Designing a minibinder for a bacterial FMN reductase-like protein

A tyrosine sits on a loop of the target, a bacterial NADPH-dependent FMN reductase-like domain-containing protein. That loop and the neighbouring helices form the site addressed by a 63-residue minibinder.

Target sequence: MNDTDSTSTSVVILSCSLNPTSRSHKLGVAAAAFLSARGVPVEVVDLADYNLPMCGGVESFDHPSVKALKAVIDRAAAILVAAPVYNYDLNAAAKNAMELTGASWKEKPVGFLCAAGGQASYMSPIGFANSLMFDFRCYIVPRFVYSTRDDFTEAGEPGPQITERVEQLVTTTLNLARALAWVREQPGT

Starting binder sequence: SEVERLFRLNRANLERVKRLGLPPEALAQLYLDVADNAADNFPGNPEAERFIAEMRQRARELQ

The predicted pose of the binder on its target:
Amino acid sequence: MNDTDSTSTSVVILSCSLNPTSRSHKLGVAAAAFLSARGVPVEVVDLADYNLPMCGGVESFDHPSVKALKAVIDRAAAILVAAPVYNYDLNAAAKNAMELTGASWKEKPVGFLCAAGGQASYMSPIGFANSLMFDFRCYIVPRFVYSTRDDFTEAGEPGPQITERVEQLVTTTLNLARALAWVREQPGT
Amino acid sequence: SEVERLFRLNRANLERVKRLGLPPEALAQLYLDVADNAADNFPGNPEAERFIAEMRQRARELQ
């Protein structure tokens, strides 16, 4: 019995930091709160809780945690990647999750919620986005949220300016996901 | 430049989306979203000003 929610407009948020005090995780939580307030189904996946193996061979793809993550991504209409920026790229955990679950990402909208220690390069997600677009035909949401320490309050919560950008990203992501769902329901698609 | 690389990625992504056959108003809003993102992130940048104008024109053509 195929009990699929393929017509559902649900969002998965991949929180890719393994650091318990992660700023990118706070951006993911803000995105989830915005989605929930609007009645949109949302799942927050904290990679710190998944114990993913390092991608390396057939056994890594068969790992129960990888199968579980694939199932979460498979049922989502759109993906938000909340990740720290290390070395002008997203962190290693984000890359590993993509490598392990890549087929589940195919042809989905993907948006980025990034946190960095400084202002070195606002374009750090571009390499990851290119890989998603060319390898998995993802539709890159055209708003990148890139934040630094100054975008957060002393309590570590997103400030009002970055919160607005998170909300704009989520809105664009939903609009694209709904438009894609509509197209896929049309004859000849 | 890094800015121009972003715009090339956005153009490539938008051409793929355009071929999907979205309702014209949804595609127009996506062009406007792309333009707004560039305006927000690159105020005063001449490459961005040209890109913004291009995206806004494409949105107008759909309306």

Every structure here, and every gain, loss or tie, is a computed estimate rather than a measurement. Each design is made from the incumbent, the best so far, and compared with it. Edits always belong to the binder.

Problem 1. D36, in the binder's second helix, forms a salt bridge with target R143. Does D36E hurt predicted binding?

Solution. No, it is essentially unchanged, and the start remains the incumbent. E36 makes the same salt bridge, so either acid appears to reach.

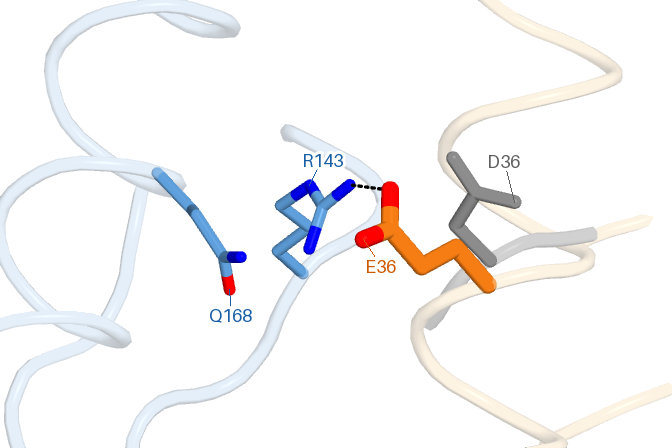
D36E near target R143 and Q168, with the old side chain gray, the new one orange and target residues blue. Here and below, any dashes link polar atoms that lie close in one sampled model; some don't hold up in repeat predictions, and the text doesn't count them.

Problem 2. V17, in the first helix, rests against target Y139. Does V17L push predicted affinity up or down?

Solution. Up, by a large margin, and the edit is kept. L17 holds Y139 and also reaches target L176, probably filling hydrophobic space that valine leaves empty.

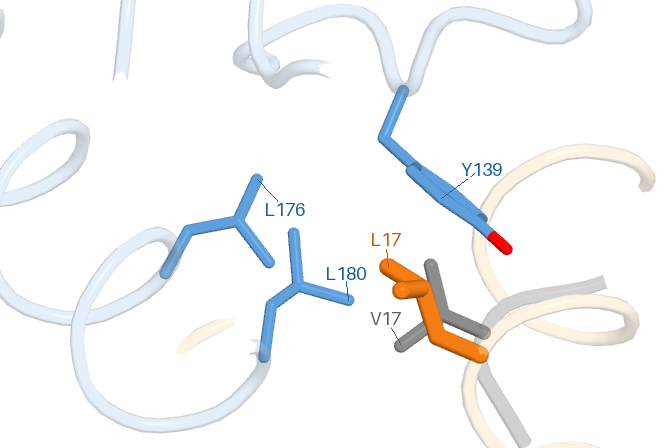
V17L with target Y139, L176 and L180.

Problem 3. L17 now touches target Y139 and L176. Is L17Q expected to bind more strongly than the incumbent?

Solution. No, predicted binding weakens greatly, so leucine stays. Glutamine meets the same residues, which suggests that reach is not enough: a polar amide is costly to bury against them.

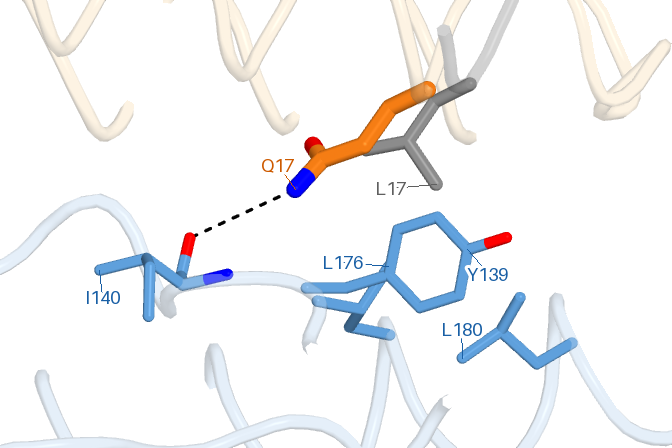
L17Q with target Y139, I140, L176 and L180.

Problem 4. In the second helix, D33 and D36 both form salt bridges with target R143, and D33 hydrogen-bonds to target T172. Does D33L+D36E improve, impair or maintain modelled binding?

Solution. It likely improves it, and both edits carry forward. L33 lies against target P142 and T172, while E36 touches R143 without a salt bridge. Nonpolar contact may offset the lost polar bonds, but neither edit can be credited alone.

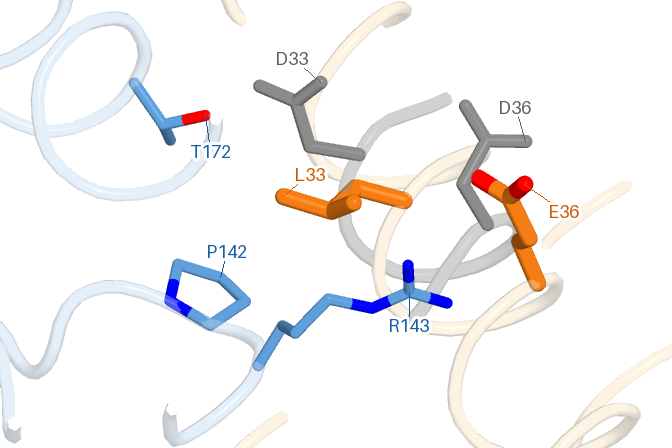
D33L+D36E with target P142, R143 and T172.

Problem 5. V34, in the second helix, sits against target P142. For predicted binding, is V34A an upgrade or a downgrade?

Solution. An upgrade, and the new incumbent. Alanine still touches P142, and binder N10 now meets it too. The smaller side chain may let the helices settle closer to the loop.

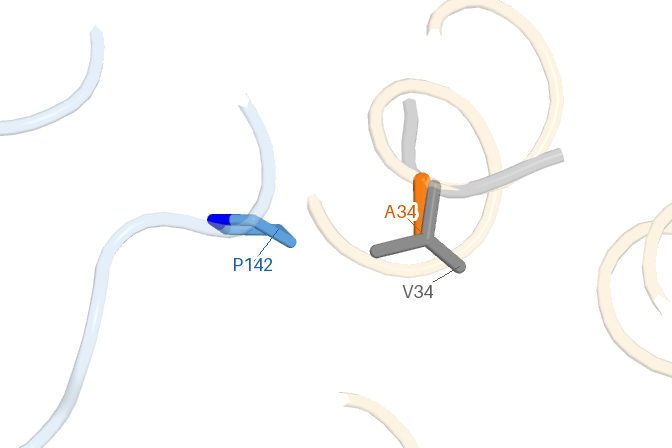
V34A with target P142.

Problem 6. A34 keeps that contact with target P142. Does A34W hurt predicted binding?

Solution. Yes, severely, and alanine stays. The complex cannot be modelled reliably, so its contacts are unknown. Plausibly, tryptophan is too bulky where alanine already does better than valine.

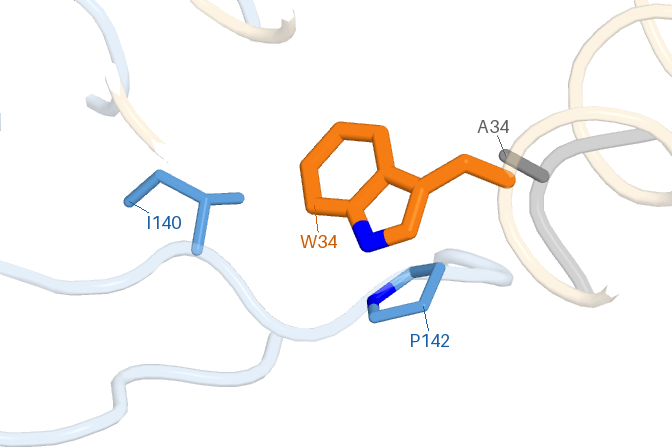
A34W with target I140 and P142.

Problem 7. L20, late in the first helix, leans on target V183. Does L20Q move computed affinity up or down?

Solution. Far down, so the edit is dropped. Q20 keeps V183 and hydrogen-bonds to target Y139, but binder L9 loses contact with target A129 and N130. The new bond apparently fails to repay the loss of leucine and the shift in packing.

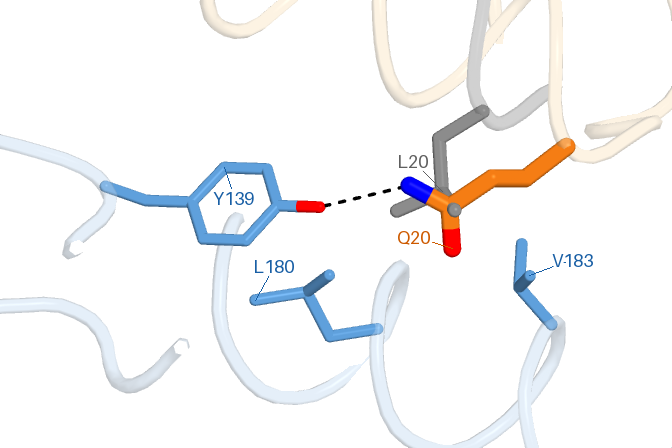
L20Q with target Y139, L180 and V183.

Problem 8. L9, in the first helix, nestles among target A129, N130, M133 and I140. Does L9A bring stronger predicted binding than the incumbent's?

Solution. No, it is much weaker, and L9 is retained. Alanine only grazes target I126, N130 and M133, and binder L6 loses target F144. Shortening the side chain probably leaves a hollow in this largely hydrophobic patch.

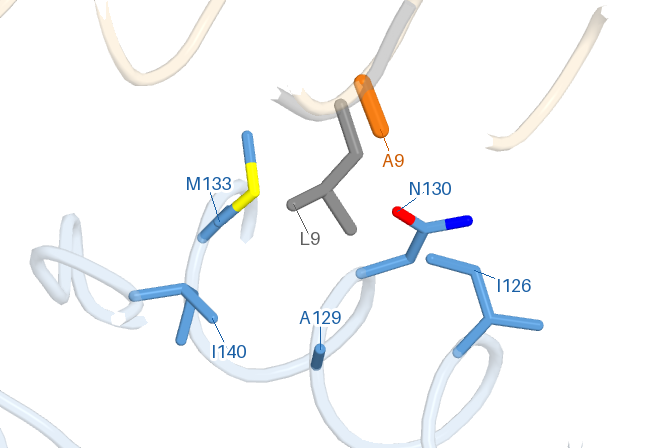
L9A with target I126, A129, N130, M133 and I140.

Problem 9. N13, in the first helix, touches target M133, Y139 and I140 and hydrogen-bonds to the I140 backbone. Is N13I predicted to improve, impair or maintain binding?

Solution. It likely impairs it greatly, and the incumbent stands. I13 touches M133 and I140 but loses Y139 and the hydrogen bond. Isoleucine may cover a polar backbone group while offering it no partner.

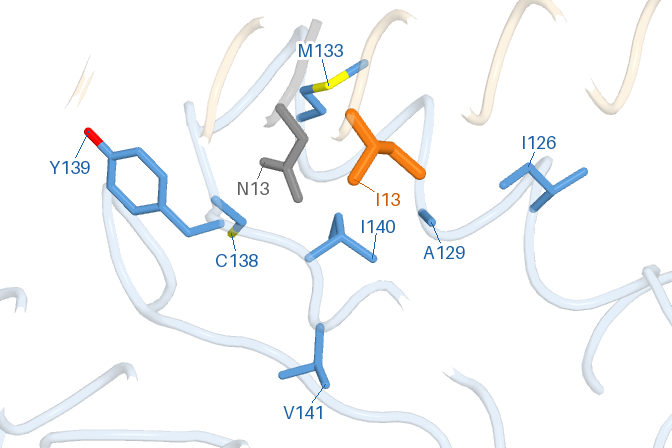
N13I with nearby target residues, including M133, Y139 and I140.

Problem 10. L20 still rests on target V183. Is L20D an upgrade or a downgrade in modelled binding?

Solution. A large downgrade, so leucine stays. D20 hydrogen-bonds to target Y139 but gives up V183. A short, charged side chain seems poorly suited to this nonpolar surface.

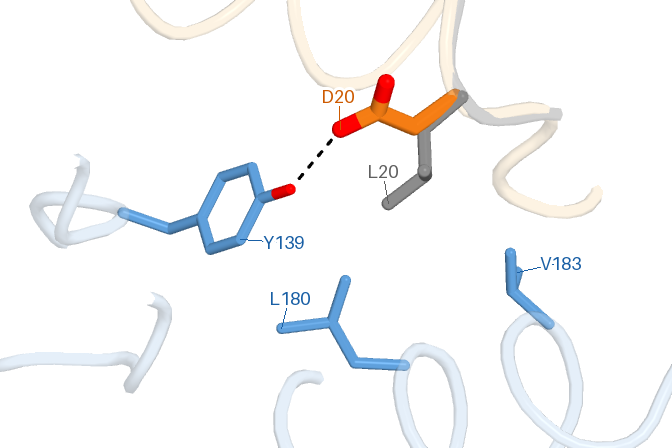
L20D with target Y139, L180 and V183.

Problem 11. L33 contacts target P142, R143 and T172. Does L33D hurt predicted binding?

Solution. No, it helps, and this design becomes the incumbent. D33 regains the R143 salt bridge and T172 hydrogen bond, while binder N37 bonds to the backbone of target F144 and binder N41 touches that residue. Unlike in design 4, position 34 is now alanine, so the preference at 33 may depend on its neighbours.

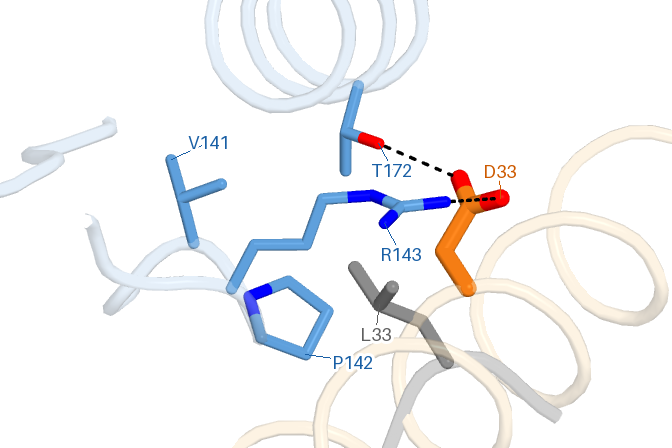
L33D with target V141, P142, R143 and T172.

Problem 12. L20 touches target V183, and A26, in the second helix, just brushes target A179. Does L20R+A26D push predicted affinity up or down?

Solution. Neither direction, it seems, and neither edit is kept. R20 retains V183, hydrogen-bonds to target Y139 and forms a salt bridge with target E107, though it nears the like charge of target R184. D26 rests on A179. Gains and costs may cancel, but the separate effects are unknown.

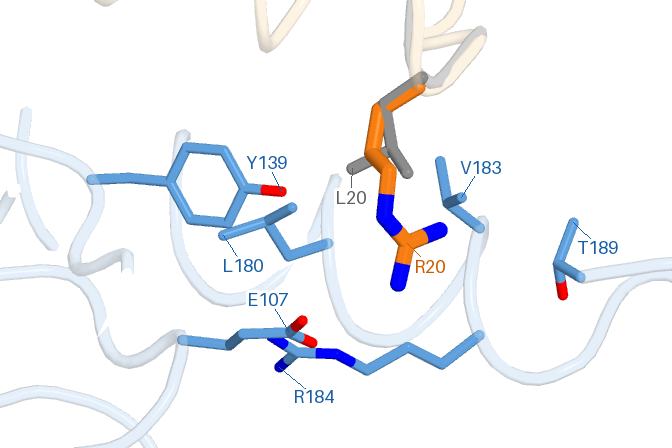
L20R with nearby target residues, including E107, Y139, V183 and R184.

Problem 13. N13 lies against target Y139 and I140, bonding to the latter's backbone. Should N13S give stronger computed binding than the incumbent?

Solution. No, the prediction roughly matches the incumbent, which stays. Serine touches target M133 and preserves the backbone hydrogen bond. Set beside N13I, this suggests that the bond matters more than bulk.

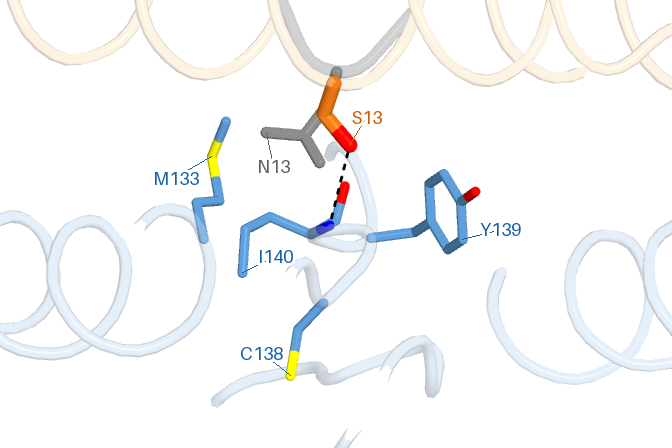
N13S with target M133, C138, Y139 and I140.

Problem 14. D33 pairs with target R143 and hydrogen-bonds to target T172. Would D33E improve, impair or maintain predicted binding?

Solution. It likely impairs it, so aspartate stays. E33 keeps both interactions, while binder N41 loses target F144. The extra length may nudge the helix, though the contacts offer no firm explanation.

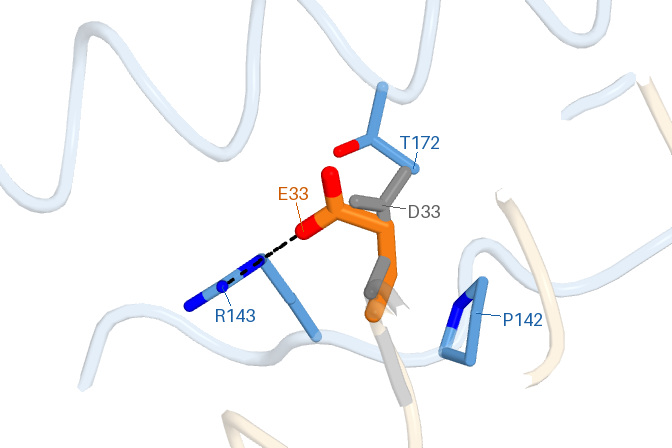
D33E with target P142, R143 and T172.

Problem 15. N10, in the first helix, skims target P142. N41, in the second, touches target F144 and hydrogen-bonds to target R165. For predicted binding, is N10V+N41V an upgrade or a downgrade?

Solution. Neither; it is a sideways move and is not adopted. V10 meets F144 and V41 meets target Y122, while binder A34 loses P142. New nonpolar contacts may roughly balance those lost, along with the hydrogen bond.

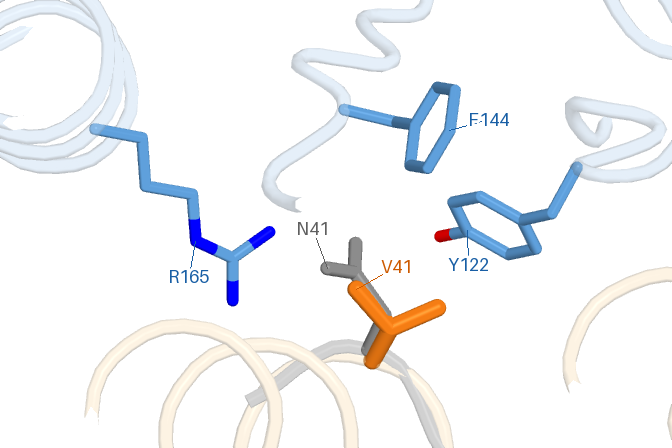
N41V with target Y122, F144 and R165.

Problem 16. A26 makes only glancing contact with target A179. Does A26M hurt modelled binding?

Solution. Yes, badly, and alanine stays. M26 lies against A179, but binder A34 loses target P142. The long side chain may prop the second helix away from the target.

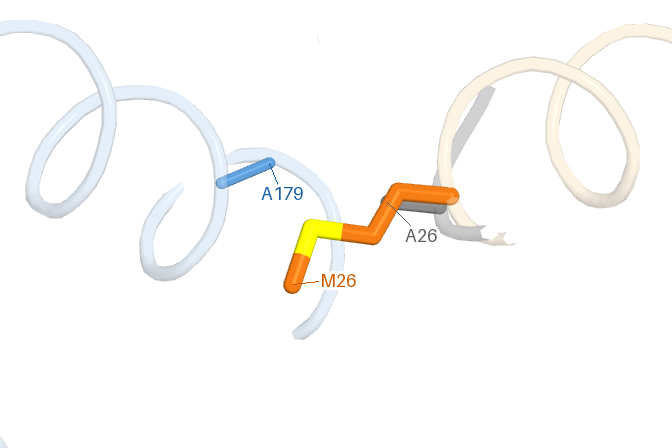
A26M with target A179.

The best design overall is design 11, which carries V17L+V34A+D36E, with position 33 back at aspartate. It is predicted to bind far better than the start, and its interface is modelled with confidence.

Final binder sequence: SEVERLFRLNRANLERLKRLGLPPEALAQLYLDAAENAADNFPGNPEAERFIAEMRQRARELQ

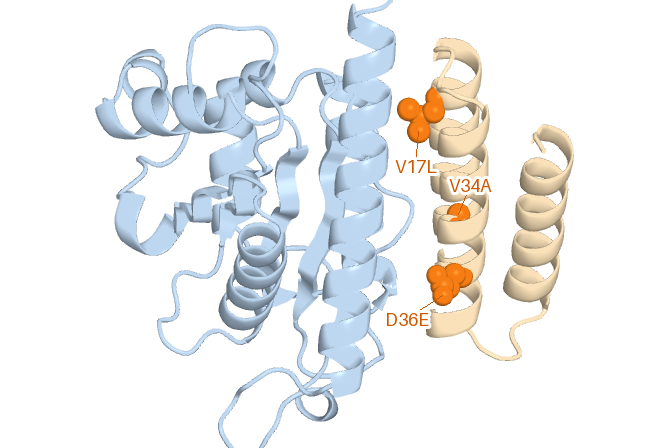
The final complex, with the target pale blue, the binder pale orange and the side chains that differ from the start as orange spheres.

Against this target, the predictions favor leucines along the binder's first helix: L9 against target A129, M133 and I140, L17 against target Y139 and L176, and L20 against target V183. Among them, position 13 does best with a small polar side chain, asparagine or serine, that bonds to the target's I140 backbone. Binder R16 and N37 also bond to the loop's backbone in the final model, though neither is varied.

On the second helix, the predictions favor alanine at 34, facing target P142, and alongside it aspartate at 33, engaging target R143 and T172. Either acid appears acceptable at 36. They argue against tryptophan at 34, methionine at 26, lengthening the acid at 33, trimming L9 to alanine, removing the hydrogen bond at 13, and putting glutamine at 17 or glutamine or aspartate at 20.